Binder edits against bacterial shikimate kinase

A tryptophan in a loop of bacterial shikimate kinase marks the site approached by this 72-residue helical minibinder.

Target sequence: MARGIIIFGSSGSGKTTLGKLVAKKFDFPYFDIDDYIWRKDTDKPFTVMYTHEEKINRLMTDISKGTHFVMAGSMDSFNPPFVPLFDLAIHITASIDTRISRINKREYEVYGERIMKGGDMYEEHCRFLDNSARYDTDGSPCMRTHVQWANSLPCKVLQLNGDEDLNKNAEIIVHEYLKQDSL

Starting binder: QSAAAFSFGGLSESMYRAVLRRVQEVLKEKGLSDSALVDELMAEIDQLAAEGLDEQEDIDEAIDDFVERKLQ

A model of the two together, with the target as the first chain:
């Protein structure tokens, strides 16, 4: 049974970059959780979801090809079969300014002028940014609900700050995982 | 159901974006694109996600049920 690390947290916190670096340091396969939620054979990304059972079966099959994993993202309601497999969980956040800056850059790279004033996605983008800015209060997702999920986990959870140096954060994770003698 | 498949208190980041886009598209098509109606429907879906909703058909059903209630 494969075992490993999950990295979750706020939009724009650097989950993917940190997860890939940690995976590289351990030579563990890396899994982007959104790749198991959203079908890629559609005109637009994030349009057609896999079913609940497809999400579980596809991810479980792929992680079972190895002995360890690093995965990053949010596992909405399909998470329970995976929770026993986590040796370590990382809850990463970042300052509002960092998160909003990173989100705007990413969204512009995907949608371009459509998210700018006068574009057909401007209102959608503004609502998405507003919700993301409220992570620390009443957004969805938010700090409170992520902490609540973290407290339900049987494994150790580290709280990390995505404003900090990427290599420093990666070394904290590596040190903790090796300390657990999970290799 | 031995343990609640407890959500993380609502929509994930990618689900929020996708649901918002779909909500705005459907409500605009139905003549219900008022900002307050978008807010109301997003809050309803967020609560359903907190209760475990994570499938496309269930999201689409929630949207359709909302539209039906507002047009009657």
């Amino acid at each position: 049974m494969a075992r490993g690390i999950i990295i979750f947290g706020s939009s724009g916190s650097g989950k993917t970059t940190l997860g890939k670096l940690v995976a590289k340091k351990f030579d563990f396969p890396y899994f982007d959780i959104d790749d198991y939620i959203w079908r890629k054979d559609t005109d637009k990304p994030f349009t057609v979801m896999y079913t609940h059972e497809e999400k579980i079966n596809r991810l479980m099959t792929d992680i079972s090809k190895g002995t360890h994993f690093v995965m990053a993202g949010s596992m909405d309601s399909f998470n329970p079969p995976f929770v026993p497999l986590f040796d370590l969980a990382i809850h990463i956040t970042a300052s509002i300014d960092t998160r909003i800056s990173r989100i705007n850059k990413r969204e512009y790279e995907v949608y371009g002028e459509r998210i700018m004033k006068g574009g057909d996605m401007y209102e959608e983008h503004c609502r998405f940014l507003d919700n993301s800015a409220r992570y620390d209060t009443d957004g969805s997702p938010c700090m409170r609900t992520h902490v609540q999920w973290a407290n339900s986990l049987p494994c150790k959870v580290l709280q990390l700050n995505g404003d900090e140096d990427l290599n420093k954060n990666a070394e904290i994770i590596v040190h903790e995982y090796l300390k657990q003698d999970s290799l | 159901q031995s343990a609640a498949a407890f959500s993380f208190g609502g929509l994930s980041e990618s689900m929020y974006r996708a649901v918002l886009r779909r909500v705005q598209e459907v409500l605009k098509e139905k003549g219900l694109s008022d900002s307050a109606l978008v807010d109301e429907l997003m809050a309803e879906i967020d609560q359903l996600a907190a209760e475990g909703l994570d499938e496309q058909e269930d999201i689409d059903e929630a949207i359709d049920d909302f539209v039906e209630r507002k047009l009657q």

The binder's first helix lies against target W38 and F128, its second reaches target R127, and its loops meet the stretch around target D76. All structures and changes in binding come from calculation, and none has been checked by experiment. Each variant is compared with the current lead, initially the starting binder, and all edits are to the binder.

1. S14→R/R21→N/S35→Q/D54→S. In the first helix, S14 hydrogen-bonds to target D34 and W38, and R21 pairs with target E124. Second-helix S35 bonds to target R127, and loop residue D54 to target H52, K55 and S77. Predicted binding is weaker, so the lead stays. R14 gains a salt bridge to target D34, but N21 only grazes its partner and S54 keeps just target S77. These losses may outweigh the gain.

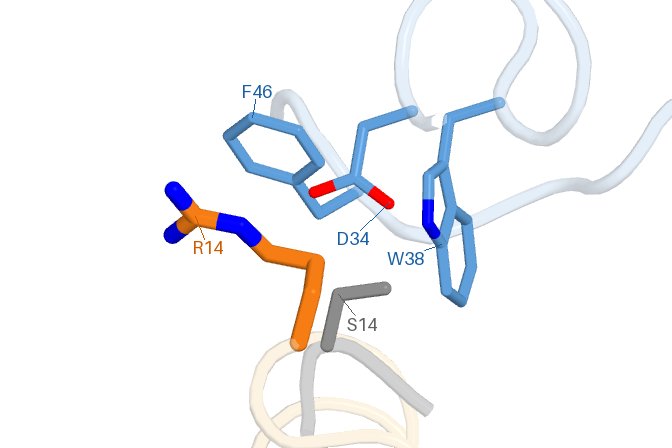
S14→R beside target D34, W38 and F46, with the old side chain gray, the new one orange and target residues blue. The close-ups each come from a single predicted structure, whose polar contacts are dashed; the discussion ignores those that don't recur across predictions.

2. F8→Y/E55→L. Both are in loops, F8 resting against target M75, D76 and W149, and E55 against target T51 and H52. The calculation shows little difference, and neither edit is kept. Y8 adds target S74, while L55 retains contact with target H52 but loses the hydrogen bond to its backbone.

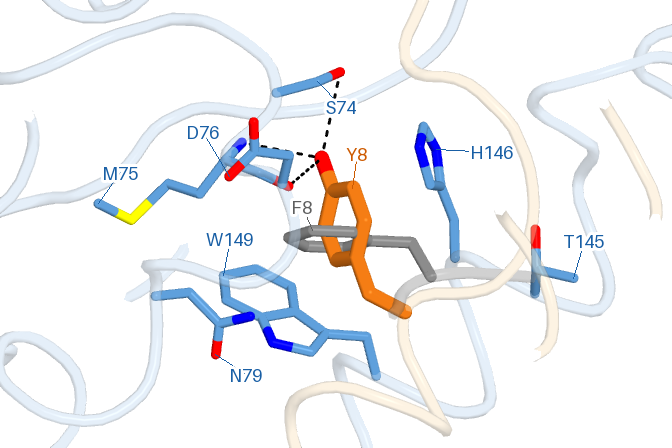
F8→Y near target S74, M75, D76 and W149.

3. Y16→D/L20→M. On the first helix, Y16 lies against target F128 and N131, and L20 against target E124 and R127. Predicted binding holds level, and the lead stands. D16 hydrogen-bonds to target N131 and M20 still meets target R127, so polar contact may offset the lost ring packing.

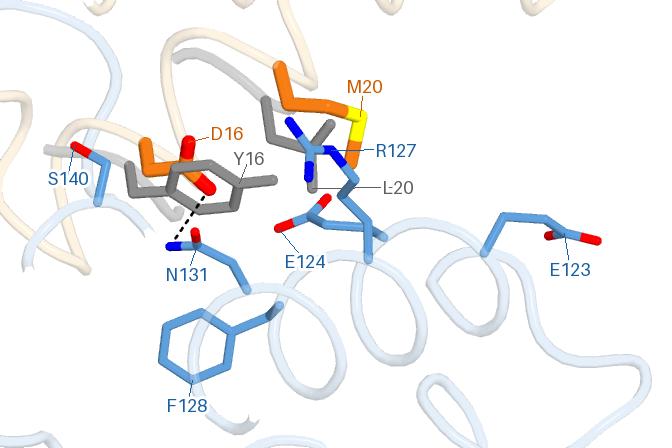
Y16→D/L20→M near target E124, R127, F128 and N131.

4. R21→Y/Q24→W/E25→Y/D54→E. R21 pairs with target E124, Q24 brushes it, E25 has no lasting partner, and D54 engages target H52, K55 and S77. This is a poorer predicted binder and is dropped. Y21 and W24 both reach target E124, but E54 holds only target S77. Its extra methylene may misplace the carboxylate, though the other edits could share the cost.

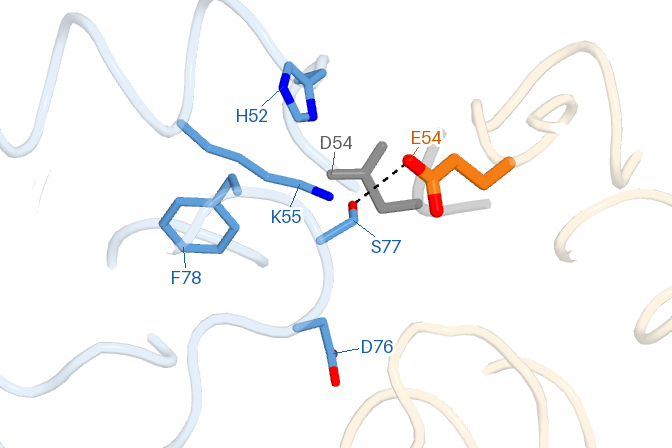
D54→E near target H52, K55, D76 and S77.

5. F6→N/R21→K. F6, in the N-terminal loop, skims target N79, while R21 bonds to target E124 and the backbone of target P45. The modelled interaction gets stronger, making this the current lead. N6 makes a backbone hydrogen bond to target N79 and rests on target P80, whereas K21 gives up the salt bridge. Elsewhere, binder E55 pairs with target K55. A better-seated N-terminal loop is a plausible explanation.

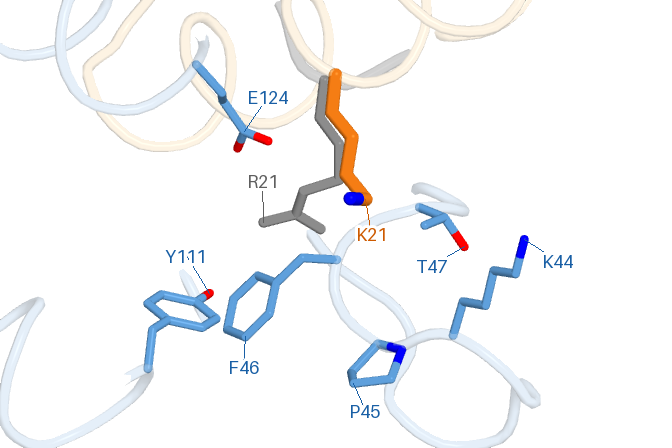
R21→K near target P45, Y111 and E124.

6. S12→Y/G52→Q. Both loop residues make only glancing contact, S12 with target S74, D76 and P141, and G52 with target S77. The calculation strongly disfavors the pair, which is discarded. Y12 presses against target I37 and S74 through D76, Q52 finds no partner, and binder D54 loses its bond to the target S77 backbone. Crowding at 12 or loss of glycine's flexibility could be responsible.

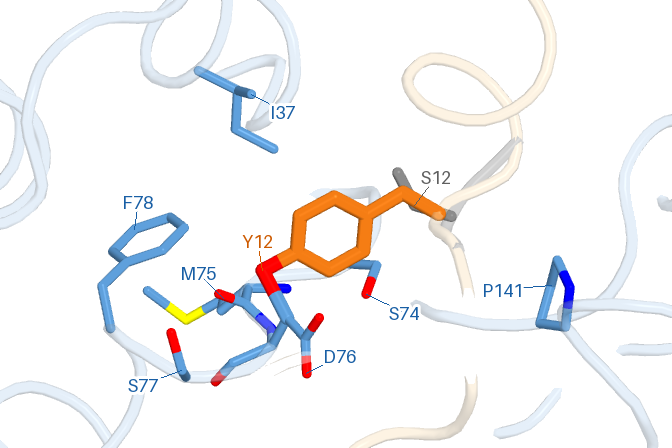
S12→Y near target I37, S74, M75 and D76.

7. K21→R/E55→D. K21 grazes target E124, while E55 bonds to target H52 and S77 and pairs with target K55. The edits are predicted to impair binding and are not kept. R21 restores the salt bridge to target E124, but D55 bonds only to the target H52 backbone. Aspartate may be too short to reach glutamate's partners.

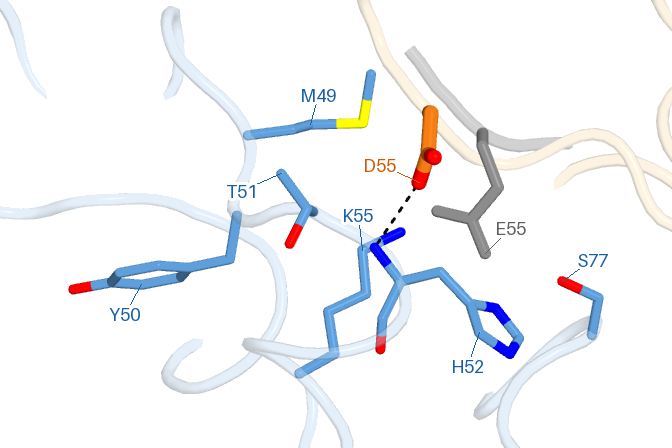
E55→D near target H52, K55 and S77.

8. M15→Q/E51→Q. First-helix M15 leans on target W38, and second-helix E51 has no persistent contact. The modelled interaction is essentially unchanged, as is the lead. Q51 stays free, and Q15 exchanges the tryptophan for a hydrogen bond to target D76, apparently an even trade.

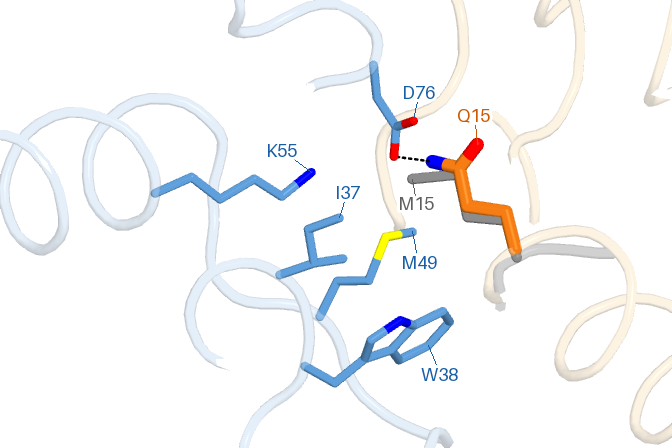
M15→Q near target W38, M49 and D76.

9. D46→N/G52→P. Second-helix D46 hydrogen-bonds to target S140, and G52 lies lightly against target S77. Binding is predicted to weaken, so the lead stays. N46 keeps the bond and P52 meets target S77, but binder D54 and E55 each lose a hydrogen bond. Proline may constrain their loop unfavorably, although the lost charge at 46 could also matter.

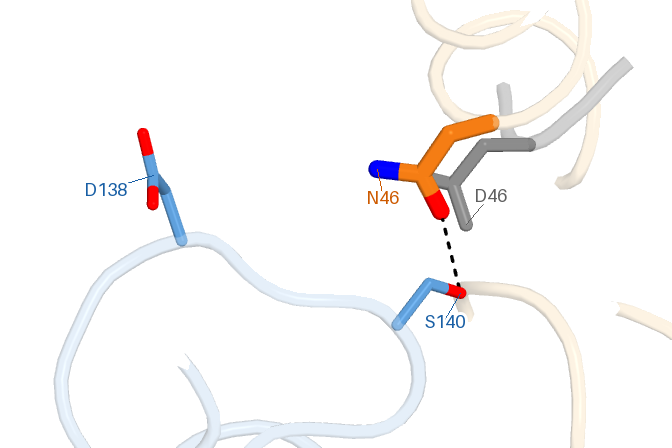
D46→N near target D138 and S140.

10. G9→R/S12→R. In the N-terminal loop, G9 brushes target T145, and S12 target S74, D76 and P141. The variant is disfavored by the calculation and set aside. Both arginines reach target D76, R12 through a salt bridge, while binder F8 loses target S74. As with tyrosine at 12, bulk may cost more than the new contacts return.

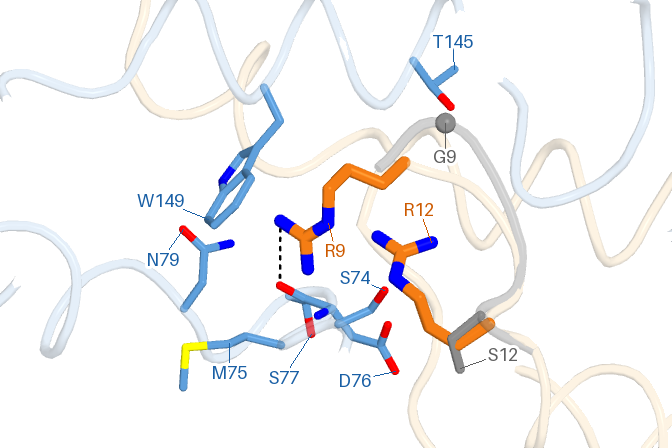
G9→R/S12→R near target S74, D76 and T145.

11. L11→W/Y16→W. Loop residue L11 bonds through its backbone to target S140, and Y16 covers target F128 and N131. Predicted binding hardly moves, and the lead is retained. W11 bonds to and rests against target S140, while W16 adds target R127. There seems to be room for larger rings, but no clear reward.

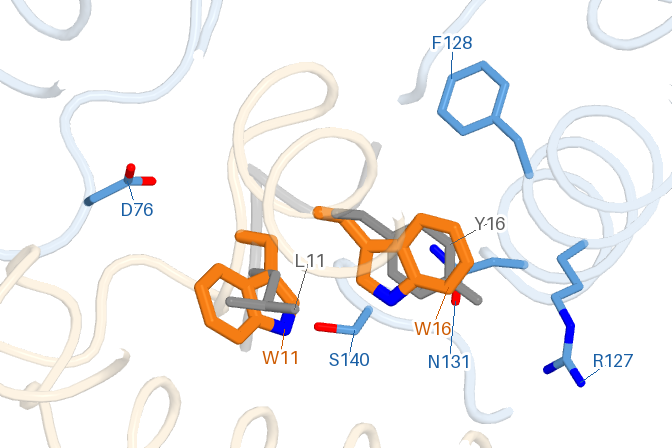
L11→W/Y16→W near target R127, F128, N131 and S140.

12. A4→E/E55→N. A4, near the N-terminus, has no regular partner, while E55 engages target H52, K55 and S77. The modelled interaction gets weaker, and both edits are dropped. E4 remains out of contact and N55 merely skims target M49. Losing the glutamate's network is the likelier cause, though leucine was tolerated at 55 in the starting binder, where that network had not formed.

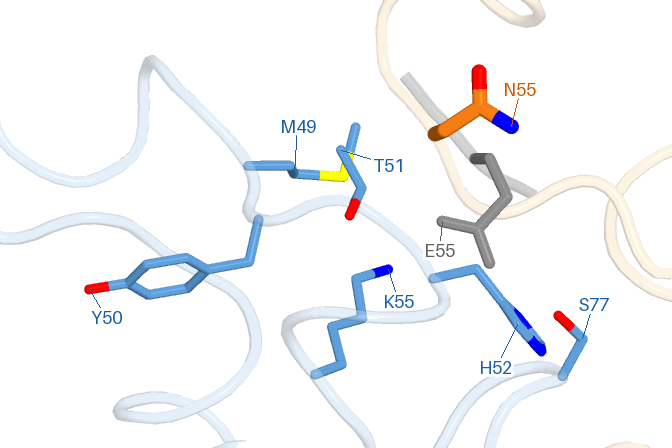
E55→N near target M49, H52, K55 and S77.

13. F8→Q/E13→S/M15→L/Q24→N. F8 lies against target S74 through D76, H146 and W149. In the first helix, E13 pairs with target R106, M15 meets target W38, and Q24 brushes target E124. The result is a better predicted binder and becomes the current lead. Q8 hydrogen-bonds to target S74 and the backbone of target M75 and D76, still touching target W149. S13 gives up the salt bridge, L15 adds target M49, and N24 bonds to target E124. An amide plausibly satisfies backbone groups that a phenyl ring cannot, but the four edits share the credit.

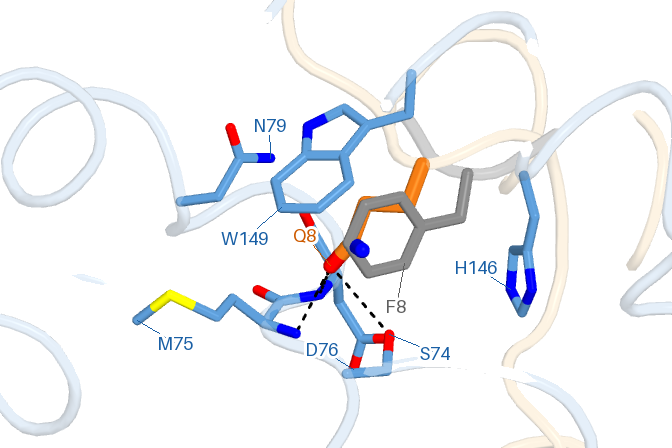
F8→Q near target S74, M75, D76 and W149.

14. Q8→F/G9→Y/S13→R/E55→W. Q8 bonds to target S74 through D76, and E55 to target H52, K55 and S77. G9 grazes target T145, and S13 target S11, F128 and P141. Predicted binding is much weaker, and the lead stands. The variant cannot be placed reliably, so its contacts are unknown. Added bulk and lost polar anchors are possible causes.

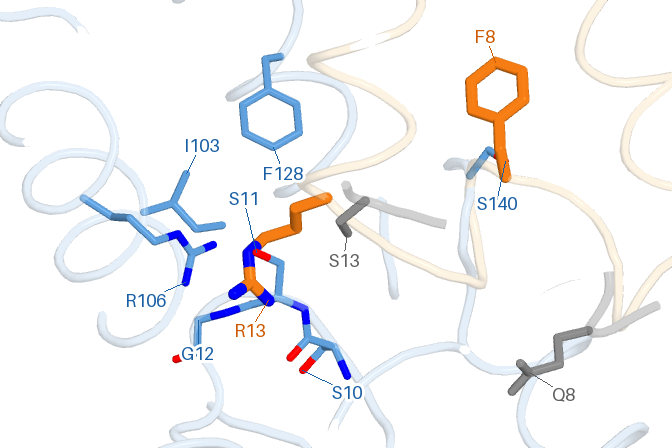
Q8→F/S13→R, with the variant laid onto the earlier design's pose, near target S11, R106, F128 and S140.

15. K21→H/D34→V. K21 now rests against target Y111, M121 and E124, close to the like charge of target K44. Binder D34, in the second helix, makes no lasting contact. The calculation favors this variant, and it becomes the current lead. H21 hydrogen-bonds to target E124 and retains target M121, while V34 stays off the interface. A mostly neutral histidine may relieve repulsion, though valine could act indirectly.

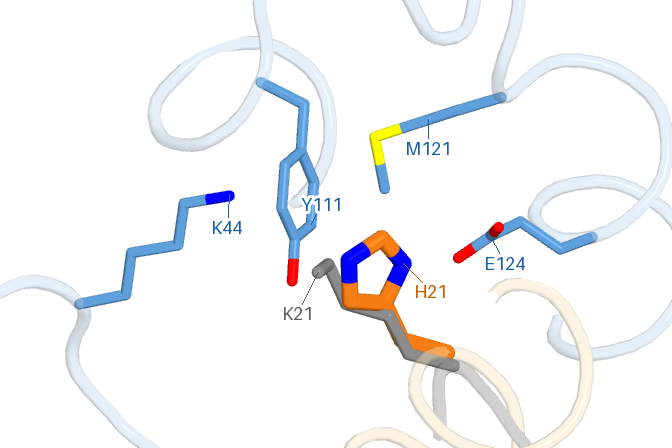
K21→H near target K44, Y111, M121 and E124.

16. L11→N/Y16→M. The L11 backbone bonds to target S140, and Y16 sits against target F128 and N131. This pair is predicted to impair binding and is not carried forward. The N11 backbone switches to target S74 and H146, and M16 only grazes target S140. Binder N6 and Q8 lose their bonds to target N79 and S74, suggesting that the loop has slipped.

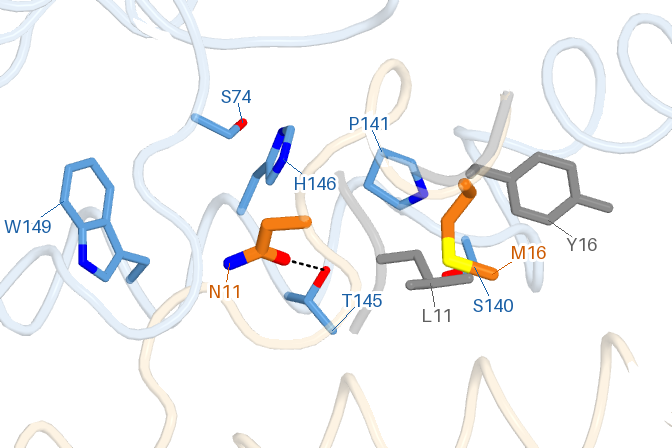
L11→N/Y16→M, with the old binder laid onto the new pose, near target S74, S140 and H146.

17. S14→V/H21→A. S14 hydrogen-bonds to target D34 and W38, and H21 to target E124. Predicted binding is about the same, so the lead stays. V14 nestles against target D34, W38 and F46, while A21 scarcely reaches its partner. Packing may compensate, or the histidine's bond may matter less than the absence of a positive charge.

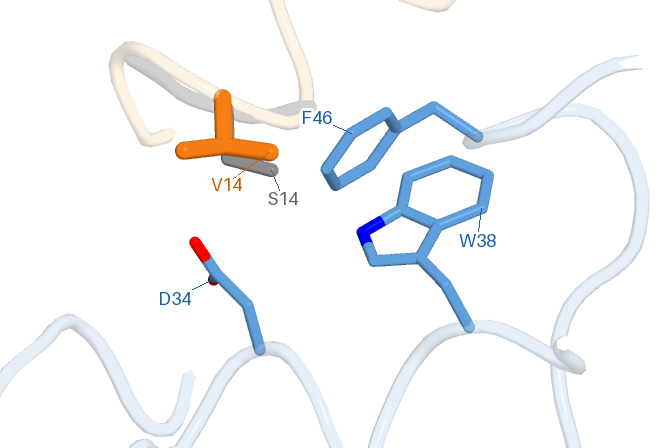
S14→V beside target D34, W38 and F46.

The best design is variant 15, a much better predicted binder than the start. It carries F6→N/F8→Q/E13→S/M15→L/R21→H/Q24→N/D34→V.

Final binder: QSAAANSQGGLSSSLYRAVLHRVNEVLKEKGLSVSALVDELMAEIDQLAAEGLDEQEDIDEAIDDFVERKLQ

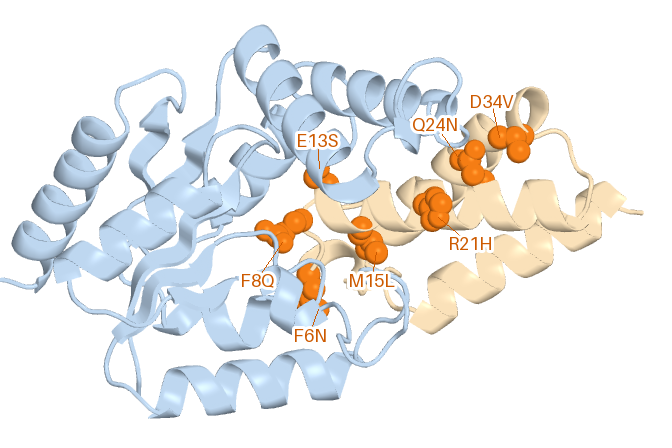
The whole final complex, with the target pale blue, the binder pale orange and side chains that differ from the start as orange spheres.

The predictions favor polar anchors in the binder's loops, although every edit was tested alongside others. Amides at binder positions 6 and 8 accompany bonds to target N79 and S74 through D76, and a small serine at 12 reaches target D76. Binder D54 holds target S77, and a full-length glutamate at 55 spans target H52, K55 and S77.

Along the binder's first helix, the favored design places leucine at 15 against target W38 and M49, tyrosine at 16 against target F128, and arginine at 17 between target E107 and E124. Position 14 accepts serine or valine, and 21 accepts histidine or alanine. In the second helix, binder D39 and D46 meet target R127 and S140.

The calculations argue against bulk at binder positions 9 and 12, replacing G52 or D54, shortening E55, and edits that shift the loop around 11. An extra salt bridge is no guarantee of stronger predicted binding, especially when existing loop contacts are lost along the way.